Substitutions in a minibinder against a phage terminase small subunit

The target was a P27 family phage terminase small subunit from Parabacteroides, or possibly one domain of it.

Target sequence: MAKKYIFKIPDWVQPGTKNFIKAVIKSITPRPEDEGLLMSLCANYDTMLQARDTIAREGVCIKCGDKTVRHPATAVLKQSSDLVVTICKSFRITRKEAPQDLERELSPIEQYFKEVGVLNH

Starting binder sequence: MSAIEKFMKMLEKTHKKLQKLLEKLLNSDDDDDDEELNRKIFRALMIQAILANIIEFLMEAERRRRRRRRG

Predicted starting complex, target first:
């Protein structure tokens, strides 16, 4: 039996991150050269969850003295979310989808807004 | 309800759906189900990132409007 690389999920990630990384490992069969991107995915997905929880607890705006300012976690949420998507694309997770079927569908954002029916033209 | 609040609620719903999809994938023994679940999971991640970007954009636009009106 040939040697098989096993990515060890860091102990410091939240359970939600651990579950996500397990799903990625199940999907892509990691290679040794993937270790850096997988570790970055762990960190960024975990950061994304922490930022979301912080905003849910504290709101999108916080008071700083007598001023109301944007919660810094909103920028962290955006940045970590963008990196999660970028890294997932590099693992070819989206390449397993059938291209012909996807070309006939609306983009994810178009589908979401159409279903909500919020935009008036 | 403000536009930002609407998008925050959409973000919460997307996150909950993502968690359900992850649970289904981890408990699945069927490779065909796994492939469909992976597509749905990535779509949820894309929507989550788009919503996060919209929220950040609206927060910055509101900040600029308030500065202009007050000096």

All structures and outcomes described here were computed, and none was measured in an experiment.

The first trial, p.Glu56Val in the binder's second helix, gave a predicted loss. Glu56 had formed a salt bridge with target Arg70 and a hydrogen bond with Thr74, while lying against Arg70 and Lys78. Valine is short and uncharged and can make neither polar interaction, which probably accounted for the result, although the variant could not be placed reliably on the target.

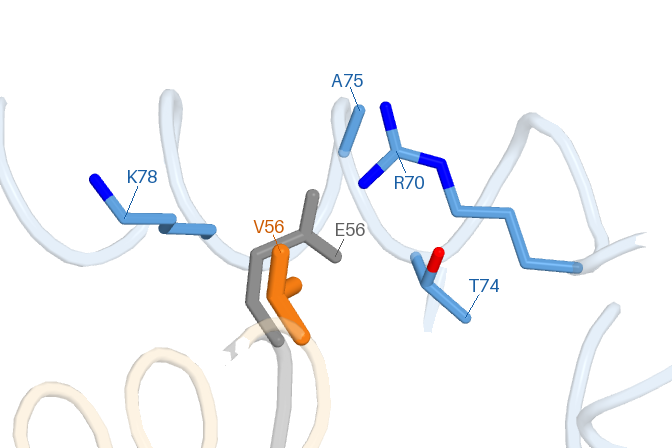
The p.Glu56Val substitution near target Arg70, Thr74, Ala75 and Lys78, with the old side chain in gray, the new one in orange and target residues in blue. The close-ups each come from a single predicted structure, whose polar contacts are dashed; the discussion ignores those that don't recur across predictions.

With p.Leu45Phe, also in the second helix, the binder was less likely to bind, by the model. Leu45 had rested against the hydrophobic target residues Phe20 and Val84. No dependable binding geometry emerged for the variant. Phenylalanine is also hydrophobic, so its larger, rigid ring may simply have been the wrong shape for the space.

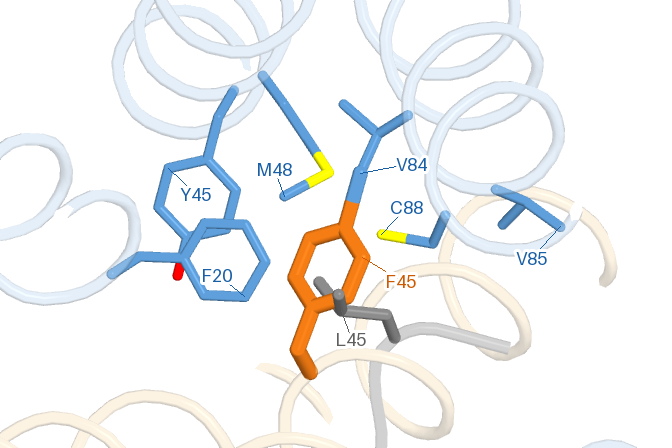
The p.Leu45Phe substitution with target Phe20, Tyr45, Met48, Val84, Val85 and Cys88.

At the same position, p.Leu45Ser was predicted to destabilize the complex, and again the binder's placement was uncertain. A small polar serine would leave target Phe20 and Val84 poorly covered. Together, the two variants suggested that this site called for a hydrophobic side chain of about leucine's size.

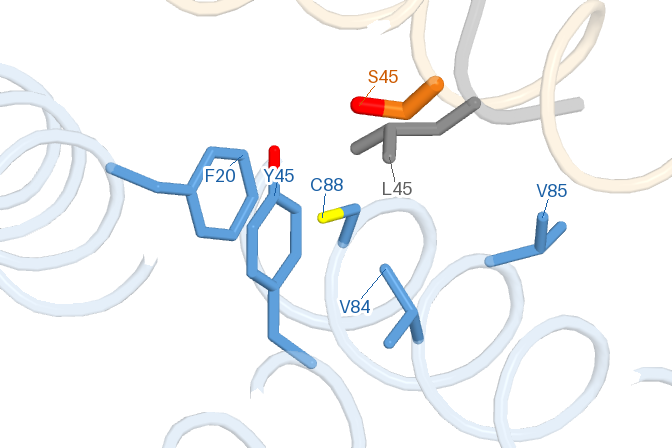
The p.Leu45Ser substitution with target Phe20, Tyr45, Val84, Val85 and Cys88.

The predicted effect of p.Asn53His, in the second helix, was negative. Asn53 had lain against target Lys78 and made a hydrogen bond to Asp82. Histidine can also donate a hydrogen bond, and with no trustworthy structure of the variant complex, the contacts offered no explanation. The starting sequence remained the best design so far.

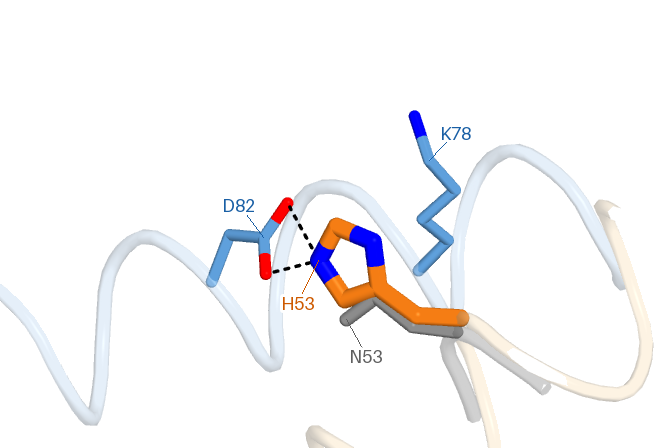
The p.Asn53His substitution beside target Lys78 and Asp82.

A large predicted gain came from p.Gln48Ile in the second helix. The glutamine had leaned on target Met48, whereas the isoleucine only grazed Met48 and Ser81, and binder Leu18 now met target Tyr45. Direct contact therefore did not explain the gain. Replacing a polar amide with a hydrocarbon side chain may have helped the binder's helices settle against this hydrophobic part of the target. The substitution was carried forward.

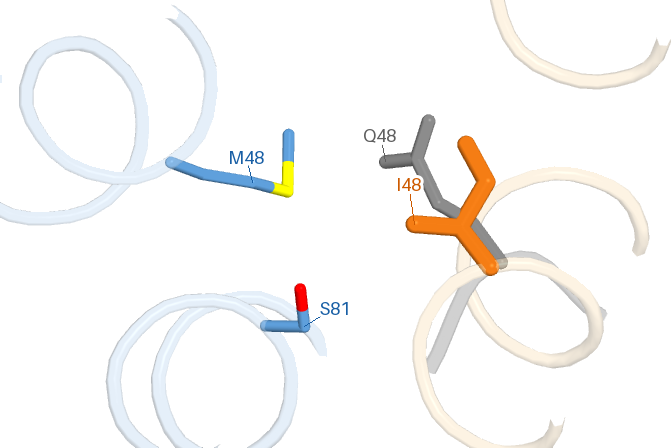
The p.Gln48Ile substitution near target Met48 and Ser81.

In the loop between the binder's helices, p.Ser28Asp was expected to reduce affinity greatly relative to the new best design so far. Ser28 had shared a backbone hydrogen bond with target Lys26. An acid near a lysine might seem attractive, but the variant found no reliable position on the target. The small serine may have supported a loop shape that aspartate did not.

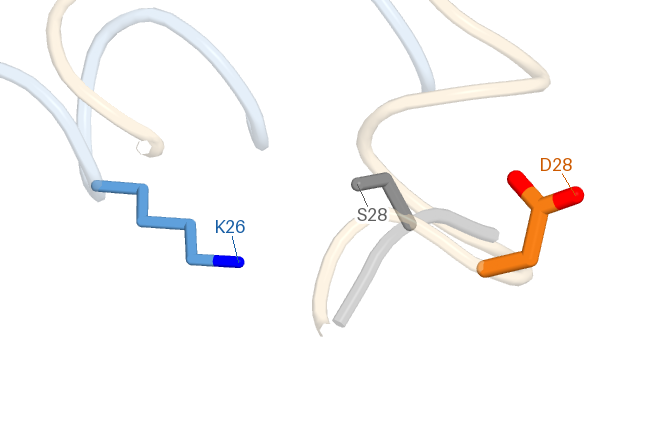
The p.Ser28Asp substitution beside target Lys26.

The p.Leu26Tyr substitution, near the end of the first helix, produced a large predicted loss. Leu26 had fitted against Asn19, Lys22 and Ala23 on a target helix. The variant's binding mode was unresolved, but a long aromatic side chain was plausibly too bulky for this close approach.

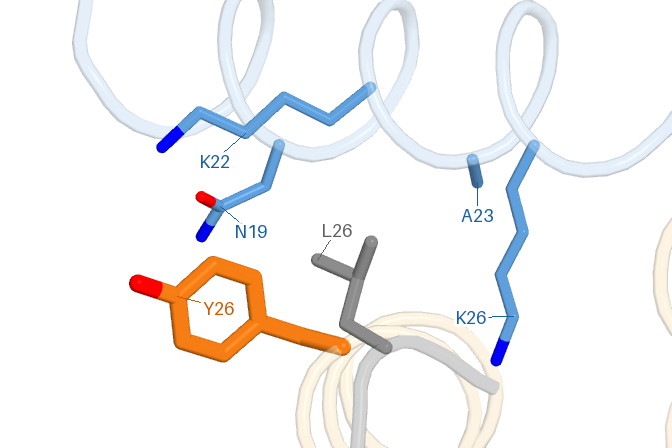
The p.Leu26Tyr substitution, laid onto the earlier design's pose, with target Asn19, Lys22, Ala23 and Lys26.

The next trial, p.Met46Asn in the second helix, made the binder much less likely to bind, by the model. Both side chains only brushed target Val85, so their own contacts said little. Elsewhere, binder Phe42 lost its contact with Val85 and binder Glu56 its contact with Ala75, while binder Ile50 and Ile54 came against target Tyr112. Asparagine is polar and forms helices less readily than methionine, and either property could have disturbed this largely hydrophobic face.

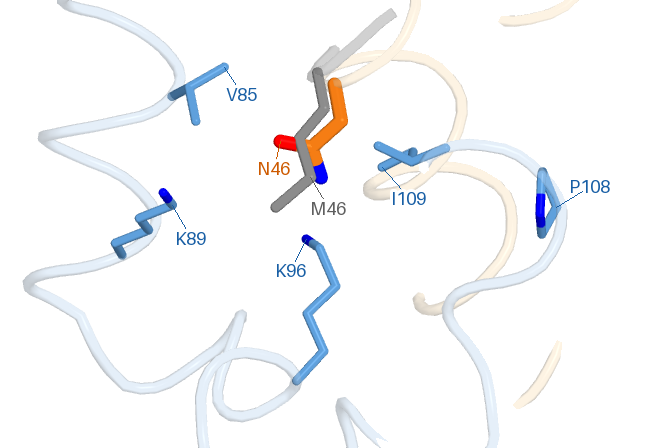
The p.Met46Asn substitution with target Val85, Lys89, Lys96, Pro108 and Ile109.

Reversing a charge with p.Arg63Glu, late in the second helix, was expected to enhance affinity. Arg63 had made no lasting contact with the target. Glu63 lay against target Arg70, formed a salt bridge with it and made a hydrogen bond to its backbone. The benefit probably came from presenting a complementary charge where a like charge had been. This substitution joined p.Gln48Ile in the best design so far.

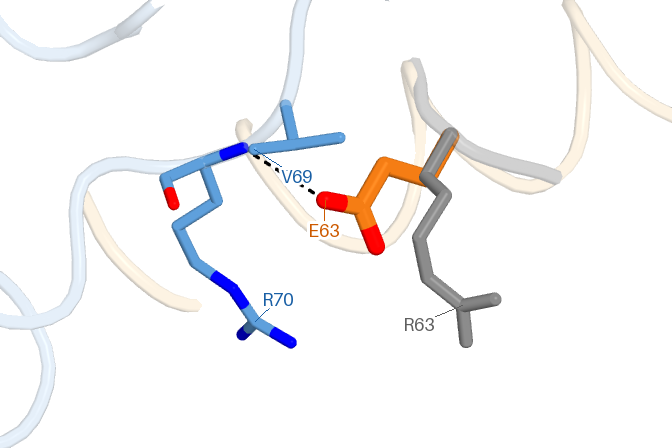
The p.Arg63Glu substitution beside target Val69 and Arg70.

Tried on this background, p.Asn53His had an essentially neutral predicted effect and was not kept. Histidine preserved the contact with target Lys78 and the hydrogen bond to Asp82, and also rested against Asp82. The binder shifted, bringing its Met10 against target Val116 and breaking a hydrogen bond from its Arg66 to the backbone of target Thr68. The contrast with the earlier trial suggested that the effect depended on the rest of the binder.

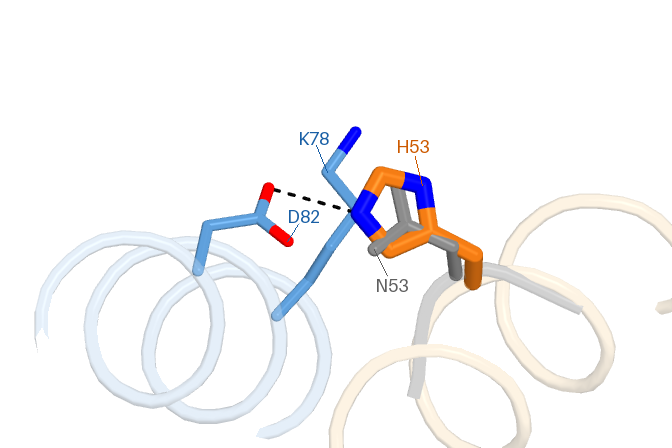
The p.Asn53His substitution with target Lys78 and Asp82.

In the first helix, p.Lys6Ala left predicted binding about the same. Neither lysine nor alanine engaged the target consistently, and the loss of a contact between binder Met59 and target Cys61 had no evident cost. The lysine was retained.

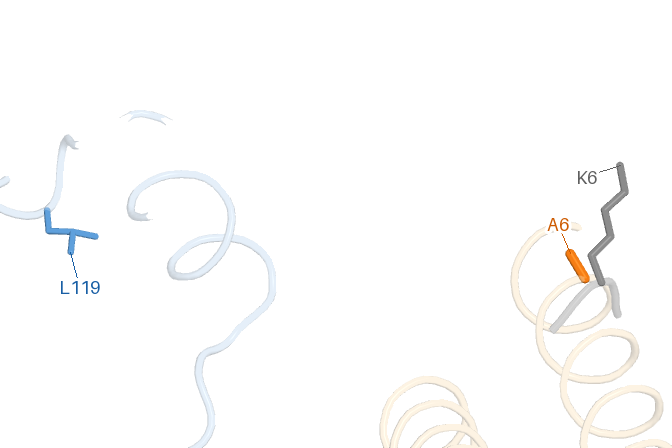
The p.Lys6Ala substitution near target Leu119.

The p.Glu56Ala substitution was predicted to destabilize the complex severely. In the best design so far, Glu56 lay against target Arg70, Ala75 and Lys78, with its salt bridge to Arg70 and hydrogen bond to Thr74 intact. As with valine, no credible docked arrangement was obtained. Since alanine suits a helix well, the missing reach and charge of glutamate were the likelier cause.

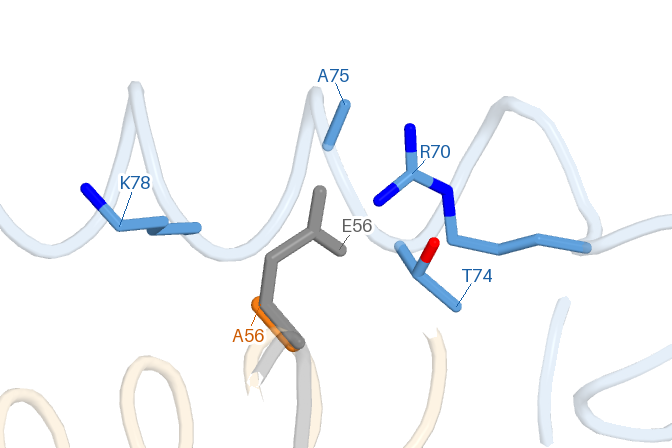
The p.Glu56Ala substitution with target Arg70, Thr74, Ala75 and Lys78.

For p.Ser28Arg in the loop, the predicted effect was strongly negative. The backbone hydrogen bond with target Lys26 survived, but the binder moved. Its Asp34 lost a salt bridge to Lys26, and its Glu35 came close to the like charge of target Glu97. Since both an acidic and a basic replacement had fared badly, the position seemed to depend on a small neutral residue that preserved the local geometry.

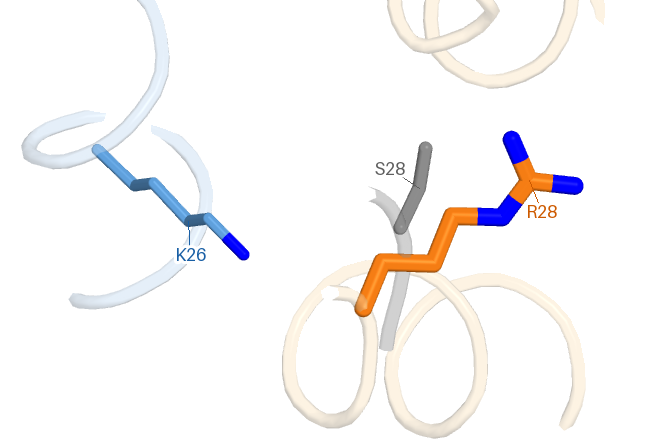
The p.Ser28Arg substitution beside target Lys26.

There was no clear predicted gain or loss from p.His15Glu in the first helix, and it was set aside. His15 had touched target Met48 and Arg52 and made a hydrogen bond to Arg52. Glutamate stayed against Arg52 and formed a salt bridge with it but gave up Met48, while a shift of the binder brought its Leu11 to Arg52. The new charge pair may only have compensated for what was lost.

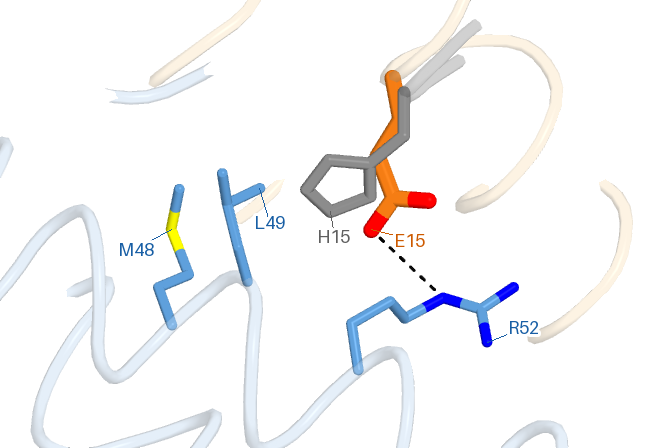
The p.His15Glu substitution with target Met48, Leu49 and Arg52.

At the same site, p.His15Phe was predicted to stabilize the complex. Phenylalanine gave up the hydrogen bond to target Arg52 but lay across Met48, Leu49 and Arg52. The binder shifted, and its Arg66 lost the hydrogen bond to the backbone of target Thr68. Comparison of histidine, glutamate and phenylalanine suggested that covering this nonpolar surface was worth more than pairing with the arginine's charge. The substitution was added to the best design so far.

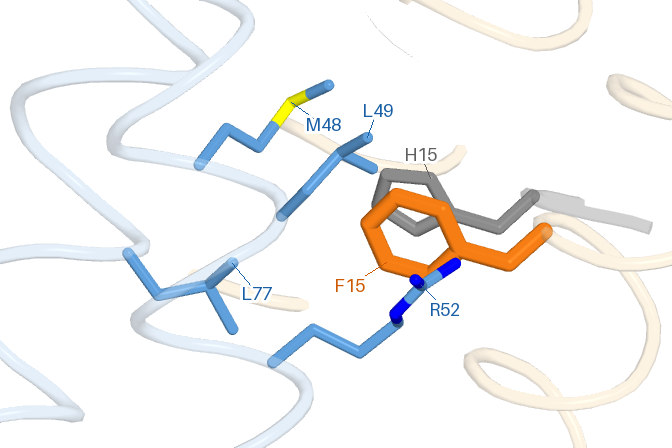
The p.His15Phe substitution with target Met48, Leu49, Arg52 and Leu77.

With Phe15 in place, p.Asn53His made the binder neither more nor less likely to bind, by the model. Histidine again matched asparagine's contact with target Lys78 and hydrogen bond to Asp82. Its added contact with Asp82 brought no apparent advantage, and Asn53 stayed.

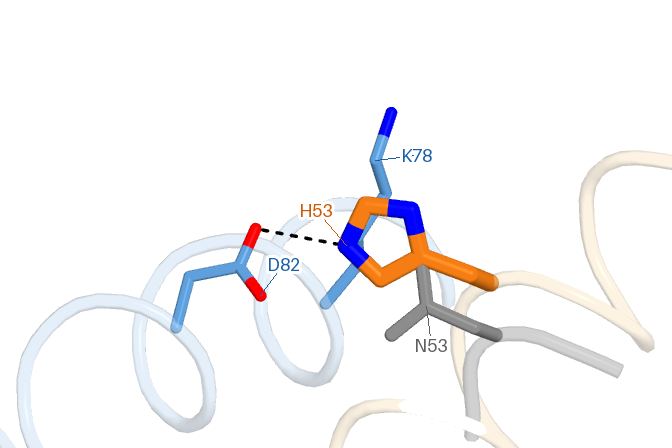
The p.Asn53His substitution next to target Lys78 and Asp82.

The p.Leu26Phe substitution was expected to reduce affinity sharply. Phenylalanine still reached target Asn19 and Lys22 but lost leucine's contact with Ala23. The binder was displaced, and its Leu25 and Ser28 both lost their backbone hydrogen bonds with target Lys26. Taken with the tyrosine variant, this suggested that an aromatic ring kept the end of the helix and the adjoining loop from seating closely.

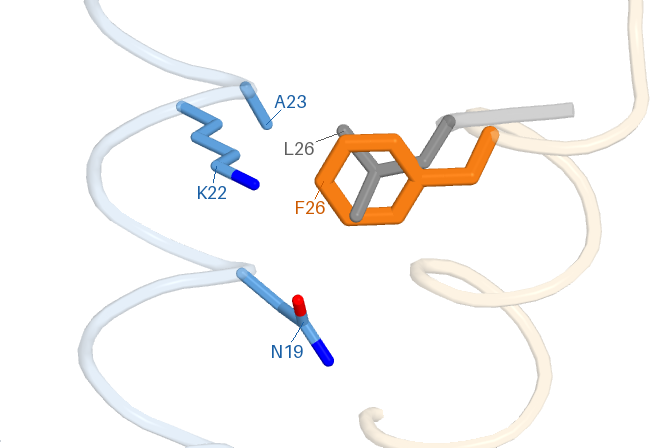
The p.Leu26Phe substitution with target Asn19, Lys22 and Ala23.

In the second helix, p.Arg39Glu left the predicted stability of the complex roughly unchanged and was not adopted. Arg39 had no persistent partner on the target, whereas Glu39 formed a salt bridge with target Arg92. The contacts did not explain why this brought no benefit, although salt bridges exposed to water often contribute little.

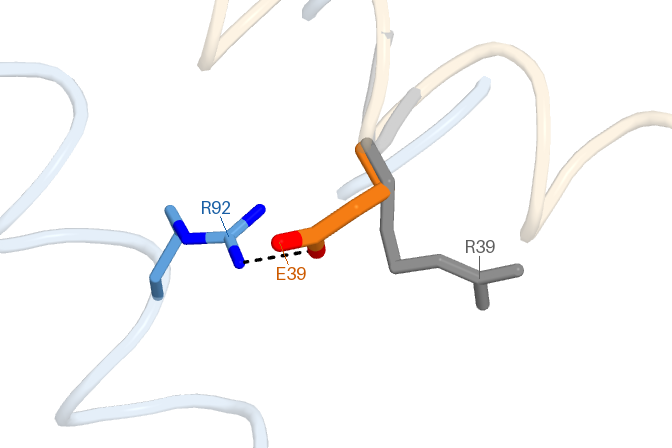
The p.Arg39Glu substitution beside target Arg92.

The best design overall carried p.His15Phe, p.Gln48Ile and p.Arg63Glu. By the model, it was far more likely to bind than the starting design, and its interface was predicted with confidence.

Final binder sequence: MSAIEKFMKMLEKTFKKLQKLLEKLLNSDDDDDDEELNRKIFRALMIIAILANIIEFLMEAEERRRRRRRG

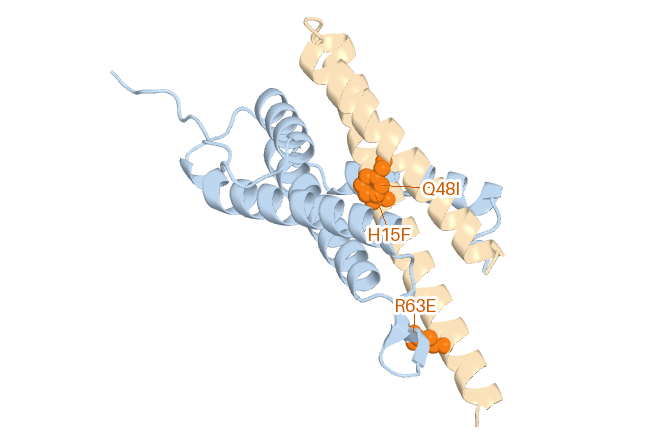
The whole final complex, with the target in pale blue, the binder in pale orange and the side chains that differ from the start as orange spheres.

Against this target, the predictions favored a hydrophobic center with well-fitted side chains. On the binder, that meant phenylalanine at position 15 over target Met48, Leu49 and Arg52, leucine at 45 against Phe20 and Val84, methionine at 46 beside Val85 and Ile109, and isoleucine in preference to glutamine at 48. Binder Phe42, Ile50, Leu51 and Ile54 extended this surface toward target Cys88 and Phe113, although they were never varied.

Around target Arg70, the predictions favored acidic side chains, with glutamate at binder positions 56 and 63 and the untested Glu60 adding a salt bridge. Position 53 supplied a hydrogen bond to target Asp82, where histidine never improved on asparagine. Near target Ala23 and Lys26, they favored binder Leu26 and Ser28, which allowed close backbone hydrogen bonding.

The predictions argued against aromatic rings at binder positions 26 and 45, small polar residues at 45 and 46, charged residues at 28 and short nonpolar residues at 56. A new salt bridge was not sufficient in itself, as those to target Arg52 and Arg92 brought no predicted gain.